The target was a copper-binding protein from Flavobacteriaceae, or possibly one domain of it.

Target sequence: MKAYIYGIMLMVLTLSCQVEPHKINYGHEACSYCKMTIVDSKYASQLVASTGKAYNFDAIECMINFKKENPDKNFSLFLVSDYDNPGKLIDASGANYLISDEISSPMGANLAAFTTKQEAEKTKNLFGGTIYEWEDVTQEVRN

Starting nanobody, numbered sequentially rather than by an antibody scheme: EVQLVESGGGVVQPGGSLRLSCVASRINFRVSVFAWYRQTPGNQRDWLATISGDGIASYADSVKGRFTVSRDNAKNTVYLQMNSLRPEDTALYYCRDLVDGYWGQGTLVTVSS

In silico complex, binder last:
Amino acid sequence: MKAYIYGIMLMVLTLSCQVEPHKINYGHEACSYCKMTIVDSKYASQLVASTGKAYNFDAIECMINFKKENPDKNFSLFLVSDYDNPGKLIDASGANYLISDEISSPMGANLAAFTTKQEAEKTKNLFGGTIYEWEDVTQEVRN
Amino acid sequence: EVQLVESGGGVVQPGGSLRLSCVASRINFRVSVFAWYRQTPGNQRDWLATISGDGIASYADSVKGRFTVSRDNAKNTVYLQMNSLRPEDTALYYCRDLVDGYWGQGTLVTVSS
């Protein structure tokens, strides 16, 4: 058989699993938690494991619950869609969160994320509700 | 517009150390995720390390244990500490904002005896 096959396989040994955000294929991809099709980019979220594997969710609450139910998995990125820039995935730990009865998130937690507190306050002024930081909102989410 | 400026590259001997800096401007640093890449002539950029907004770091196998990524949110700066440098670490090093996809200009690292 051909000797050059061994040379090609030797070059592949340098592969590494990249830890980067992944694109979400809206309308064609299932939430890793609830298994519903991810359609509304306003509420989408993503976990990226230390292996580089991405888990996509149709709602922020699905991401939070998936983490709680998978304590043995090591996640490197926690990403949430900016409500005011749908589909733009931002770092969850630095984002601002609003829970409001006027927010119709797919799984019913009424939860949205914003890049700035000013943006969250603007939506709160229209819809009412309570603004949280990441640490506090993860305690408000119930399975 | 976002601007990323890398610095700290230079010439070092094998086994040496360098610290790269990436200063970001006109970006919401708190919600941003940053990564370091390197590129040798004629090759694609290789991913090296990623740091989350909360400071969780991840590394390519080729640099794990030798390189450390960190961030200082007060200075809008990401760092790459490179220790135990080898000739194969010779490359142009890039910082990237992974939220909006912006690249810096790169800083050259040369490891030679």

All structures described here were predicted, and every effect on binding reflects a model's assessment of the interface rather than a measurement.

## Mutant 1: Leu98Phe

Leu98, in the nanobody's CDR3, rested against Glu20 and Pro21 in a target loop. Replacing it with phenylalanine left computed binding essentially unchanged, and the starting design remained the incumbent. The ring met the same target residues, suggesting that this surface accepted a larger hydrophobic group but offered it nothing extra.

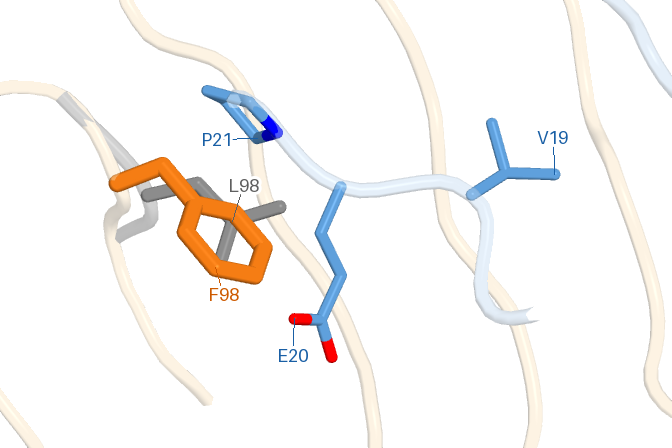
Leu98Phe beside target Val19, Glu20 and Pro21, with the old side chain gray, the new one orange and target residues blue, as in the other close-ups. The close-ups each come from a single predicted structure, whose polar contacts are dashed; a bond that most other predictions lack is treated as absent in the text.

## Mutant 2: Ser52Ala

Ser52, in CDR2, made only glancing contact with the target's Ser76, Leu77 and Asp91. The alanine mutant was strongly disfavored by the calculation and was discarded. Ala52 grazed the same residues, so the contacts did not explain the loss. The missing hydroxyl may have helped to hold CDR2 in shape.

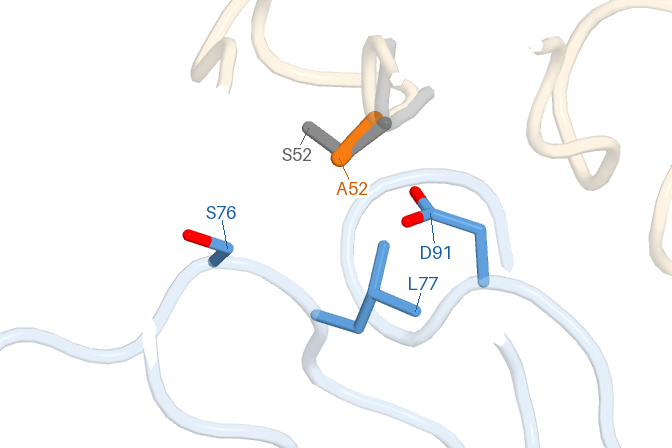
Ser52Ala with target Ser76, Leu77 and Asp91.

## Mutant 3: Ser52Val

The same serine, at the margin of target Ser76, Leu77 and Asp91, was next changed to valine. Computed binding fell sharply, and the incumbent stood. The nanobody adopted another pose, with Val52 against target Met36. Together with the alanine result, this suggested that a nonpolar side chain was a poor substitute for the small, polar serine.

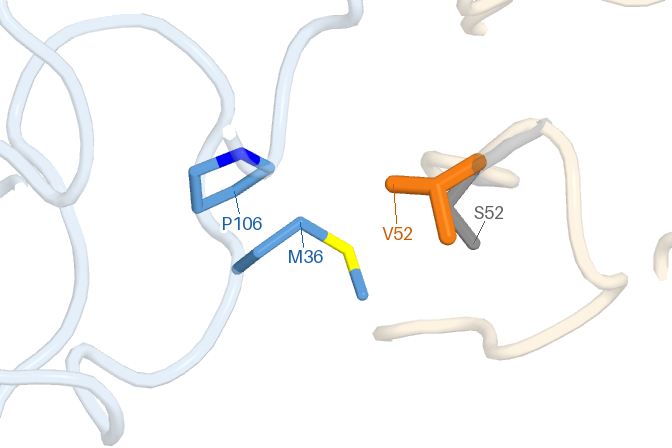
Ser52Val with target Met36 and Pro106, the old binder superposed on the new pose.

## Mutant 4: Val99Leu

Val99 of CDR3 lay against the target's Lys88 and Ile90. With leucine in its place, the nanobody was much less likely to bind, by the model, and valine was retained. Leu99 instead formed a backbone hydrogen bond with target Asn65. In CDR1, Val31 lost its packing against target Ile90 and Thr115, and Val33 lost target Asp91. Although the mutation preserved hydrophobicity, the longer side chain probably did not fit where the compact valine had sat.

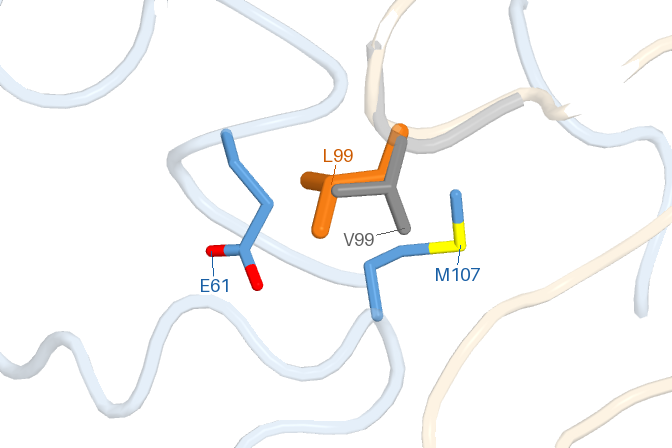
Val99Leu with target Glu61 and Met107, the old binder superposed on the new pose.

## Mutant 5: Ser32Glu and Val99Leu

This mutant changed Ser32, a CDR1 residue that brushed target Asp91, and again replaced the valine beside target Lys88 and Ile90. The calculation disfavored the pair, and neither mutation was kept. In an altered pose, Glu32 found no stable partner, while Leu99 lay against target Glu61 and Ala109 and hydrogen-bonded through its backbone to target Asn65. The loss was smaller than with Val99Leu alone, but glutamate did not restore the original arrangement.

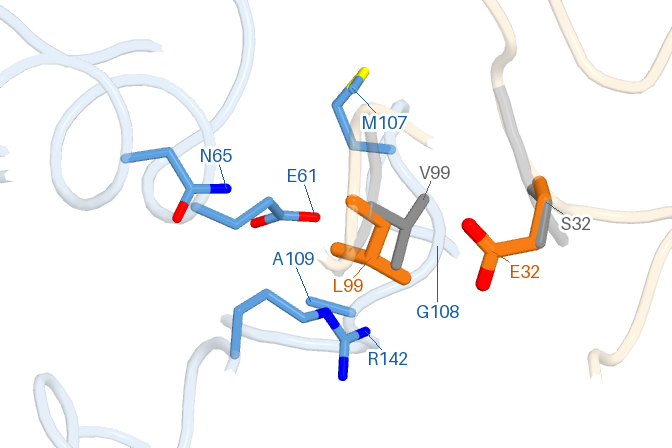
Ser32Glu and Val99Leu with target Glu61, Asn65, Met107, Gly108, Ala109 and Arg142, the old binder superposed on the new pose.

## Mutant 6: Thr50Tyr

Thr50 of CDR2 both leaned on target Val19 and hydrogen-bonded to its backbone. Tyrosine sent computed binding steeply down and was rejected. The pose shifted, placing Tyr50 against target Ser76. Binder Arg96 gained a salt bridge to target Glu20, and binder Leu98 reached target Leu77. However, the nanobody's Tyr37, Trp47 and Ile56 lost their contacts with target Glu20, Gln18 and Ser76, respectively. Tyrosine holds its hydroxyl much farther from the backbone than threonine does, and probably could not reproduce the close fit to target Val19.

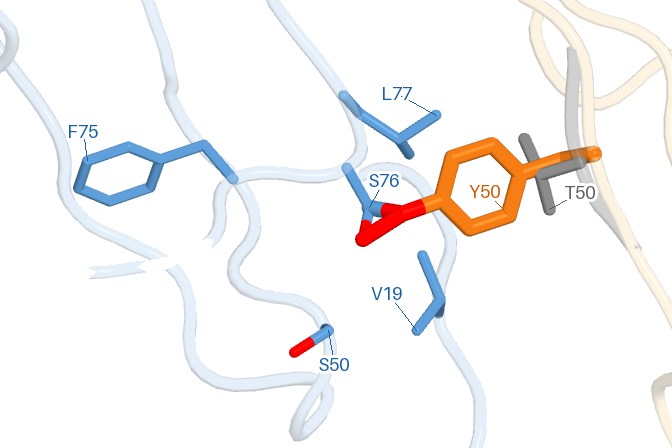
Thr50Tyr with target Val19, Ser50, Phe75, Ser76 and Leu77, the old binder superposed on the new pose.

## Mutant 7: Ser32Tyr and Gly53Asn

Both replaced residues faced target Asp91: Ser32 touched it lightly, and Gly53 of CDR2 made a backbone hydrogen bond to it. By the model, the double mutant was far less likely to bind, so the incumbent was unchanged. The nanobody could not be placed reliably, leaving no new contacts to interpret. A side chain at position 53 might have crowded the target or distorted the loop, but the effects of the two mutations could not be separated.

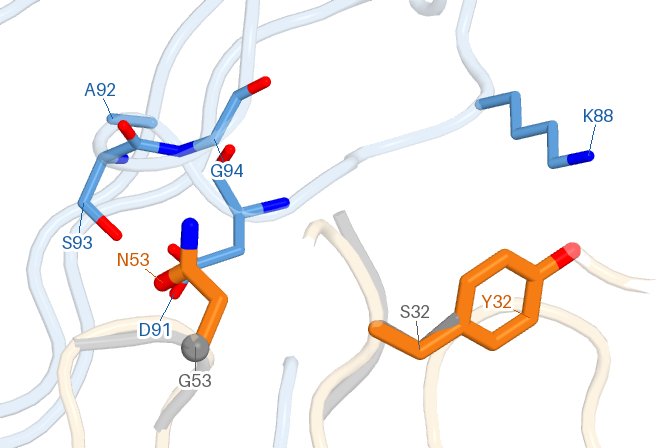
Ser32Tyr and Gly53Asn with target Lys88, Asp91, Ala92, Ser93 and Gly94, the mutant superposed on the earlier design's pose.

## Mutant 8: Thr50Asp

Aspartate was then substituted for the threonine that contacted the side chain and backbone of target Val19. Computed binding went down, and threonine stayed. The nanobody docked differently, with Asp50 against target Thr37 and hydrogen-bonded to its side chain and backbone. Like tyrosine, aspartate lacks threonine's compact pairing of a hydroxyl and a methyl group, which seemed to suit the Val19 site.

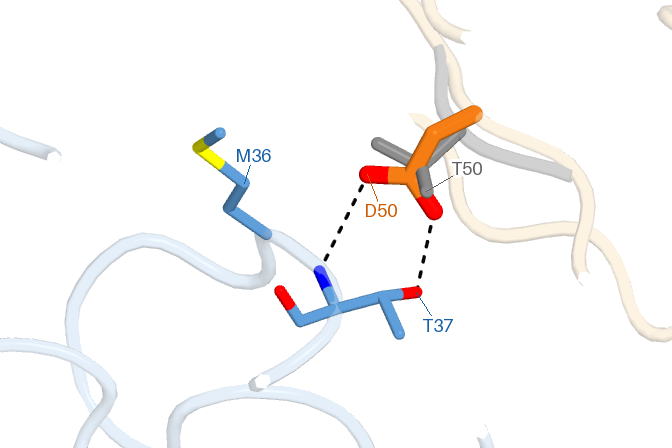
Thr50Asp with target Met36 and Thr37, the old binder superposed on the new pose.

## Mutant 9: Ser52Arg and Ser58Asn

Two CDR2 serines were replaced together. Ser52 skirted target Ser76, Leu77 and Asp91, while Ser58 touched target Val19 and hydrogen-bonded to target Ser76. The combination was heavily disfavored by the calculation and was dropped. No dependable pose emerged. Bulky arginine at an already sensitive position was a plausible cause, although asparagine could also have disrupted the hydrogen bond at position 58.

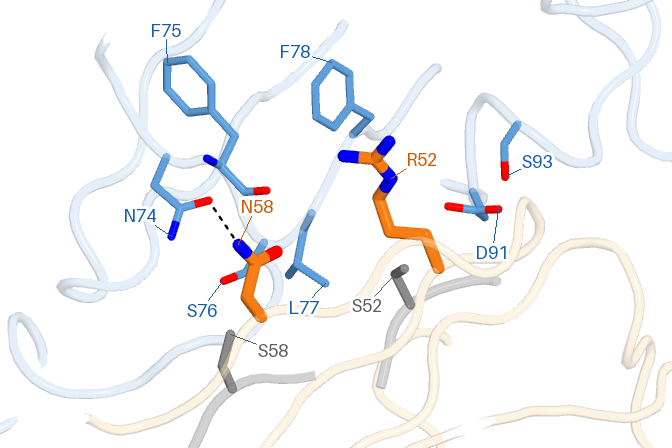
Ser52Arg and Ser58Asn with target Asn74, Phe75, Ser76, Leu77, Phe78, Asp91 and Ser93.

## Mutant 10: Val31Gly and Asp100Lys

Val31 of CDR1 nestled against target Ile90, Gly94 and Thr115 and shared a main-chain hydrogen bond with target Asp91. Asp100 of CDR3 formed a salt bridge with target Lys88. Mutating both made the nanobody less likely to bind, by the model, and the incumbent was kept. In the new pose, Gly31 only skimmed target Met107 and Gly108, and Lys100 lay near the similarly charged target Arg142. Either the loss of hydrophobic packing or the charge reversal opposite Lys88 could have been responsible.

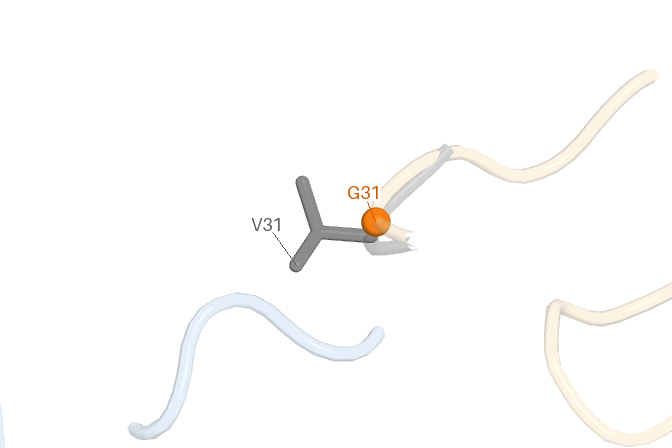
Val31Gly, the old binder superposed on the new pose, with no target residue near enough to be drawn.

## Mutant 11: Val31Phe

Here Val31 alone was changed, enlarging the side chain that met target Ile90, Gly94 and Thr115. A large drop in computed binding followed, and the mutation was set aside. Phe31 kept the main-chain hydrogen bond to target Asp91 and still met Gly94 and Thr115, but no longer lay against Ile90. The site therefore appeared to select for shape as well as hydrophobicity, with valine fitting better than a broad ring.

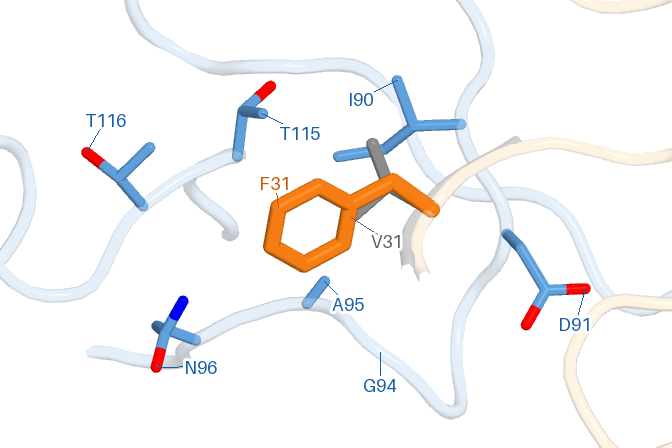
Val31Phe with target Ile90, Asp91, Gly94, Ala95, Asn96, Thr115 and Thr116.

## Mutant 12: Gly53Lys and Ser58Ala

These mutations replaced the glycine whose backbone bonded to target Asp91 and the serine that contacted target Val19 and Ser76. The calculation strongly disfavored the mutant, and neither was carried forward. The nanobody settled elsewhere, with Lys53 hydrogen-bonded to the backbone of target Ser105 and Pro106, and Ala58 just reaching target Lys35 and Met36. Lysine may have been too large for the glycine position, and alanine lacked the hydroxyl for bonding to target Ser76, but neither was tested alone.

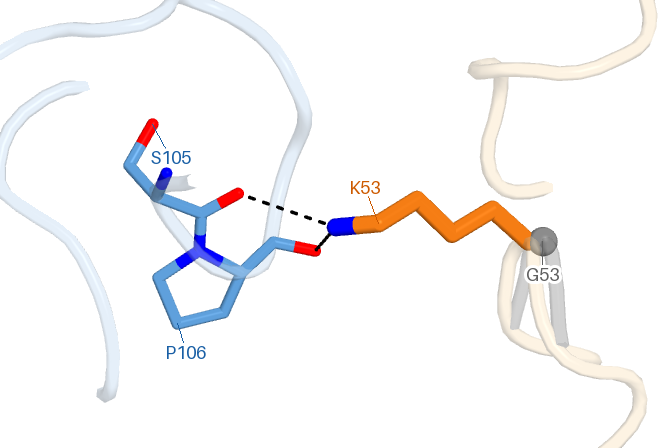
Gly53Lys with target Ser105 and Pro106, the old binder superposed on the new pose.

## Mutant 13: Asp54Asn

Asp54 of CDR2 sat against Ser93, in a target helix, and hydrogen-bonded to it through the backbone. With asparagine, computed binding went up, and this mutant became the incumbent. Asn54 kept the same interactions, while the hydrogen bond from framework Tyr37 to target Glu20 disappeared, so the contacts did not account for the gain. Asparagine resembles aspartate in shape but is neutral, and may have relieved repulsion from the nearby target Asp91.

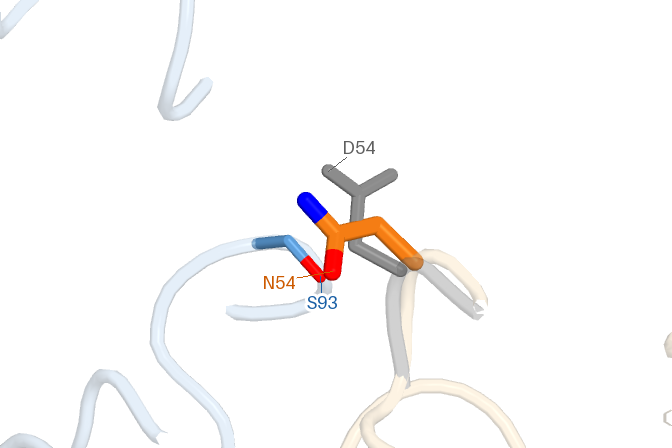
Asp54Asn with target Ser93.

## Mutant 14: Ser52Thr

In the new incumbent, threonine replaced the serine bordering target Ser76, Leu77 and Asp91. The mutant was much less likely to bind, by the model, and the design carrying only Asp54Asn was retained. Thr52 pressed against target Leu77, and binder Tyr37 recovered its bond to target Glu20, so the added contacts gave no explanation for the decline. Since alanine, valine and threonine were all disfavored, the position probably required both a hydroxyl and minimal bulk.

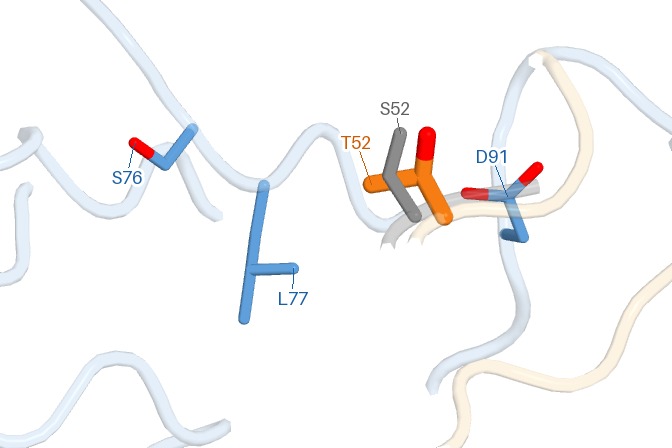
Ser52Thr with target Ser76, Leu77 and Asp91.

## Mutant 15: Asn28Asp and Ser32Tyr

Two CDR1 residues were changed on the Asp54Asn background: Asn28, which lay against target Thr115, and Ser32, which grazed target Asp91. The calculation favored this mutant, making it the new incumbent. Asp28 remained against Thr115, and Tyr32 lightly touched target Lys88 and Asp91. Binder Tyr37 regained its hydrogen bond to target Glu20, whereas binder Val31 lost contact with target Thr115. These modest changes gave no clear reason for the gain, and neither mutation could be credited alone. The acceptance of Tyr32 did point to Gly53Asn as the likelier problem in mutant 7, although the backgrounds differed.

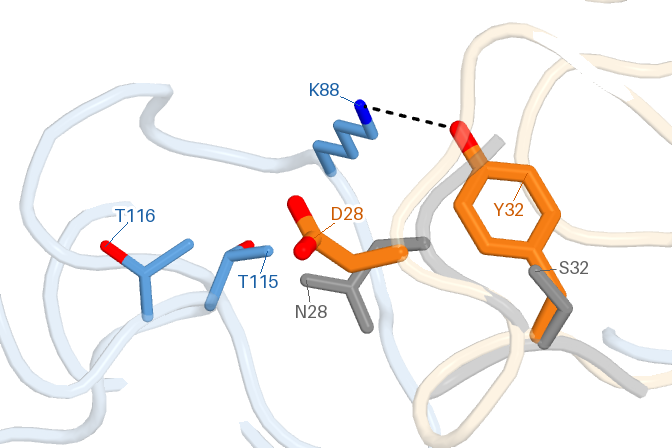
Asn28Asp and Ser32Tyr with target Lys88, Thr115 and Thr116.

## The resulting design

The best design carried Asn28Asp, Ser32Tyr and Asp54Asn. It was far more likely to bind than the starting nanobody, by the model, and its interface was predicted with confidence.

Final sequence: EVQLVESGGGVVQPGGSLRLSCVASRIDFRVYVFAWYRQTPGNQRDWLATISGNGIASYADSVKGRFTVSRDNAKNTVYLQMNSLRPEDTALYYCRDLVDGYWGQGTLVTVSS

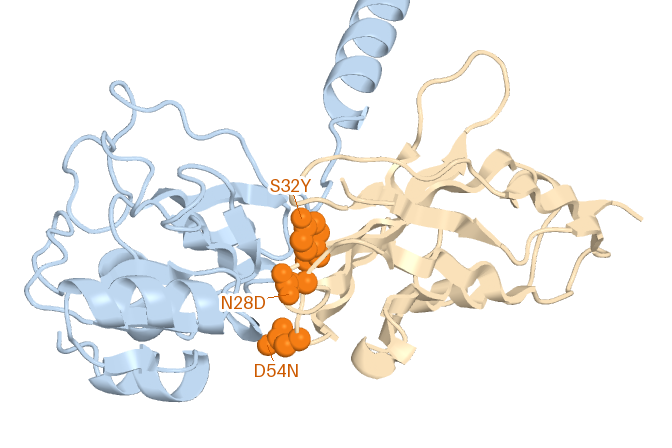
The whole final complex, with the target pale blue, the binder pale orange and the side chains that differ from the start shown as orange spheres.

## What the predictions favored

The predictions favored compact side chains along the target strand containing Ile90 and Asp91 and the adjacent Lys88. The binder's Val31 and Val99 lay against Ile90, and its Val33 against target Leu77 and Asp91. The backbones of binder Val31 and Gly53 hydrogen-bonded to Asp91, while acidic Asp100 paired with Lys88.

At the target loop from Gln18 to Pro21 and the strand bearing Ser76, the favored design presented small hydroxyl-bearing residues at binder positions 50 and 58. These were supported by the binder's Trp47 and Ile56, by its Tyr37 bonded to target Glu20, and by a hydrophobic residue at position 98, where leucine and phenylalanine served about equally. The gains came from neutral Asn54 beside target Ser93 and from Asp28 and Tyr32 introduced together.

The calculations argued against replacing binder Ser52, however slight its contacts, against enlarging Val31 or Val99, and against tyrosine or aspartate in place of Thr50. Changes to binder Gly53, Ser58 and Asp100 were also disfavored, though only ever tested in pairs. Overall, the predictions favored keeping these small, closely fitted residues and varying the positions around them.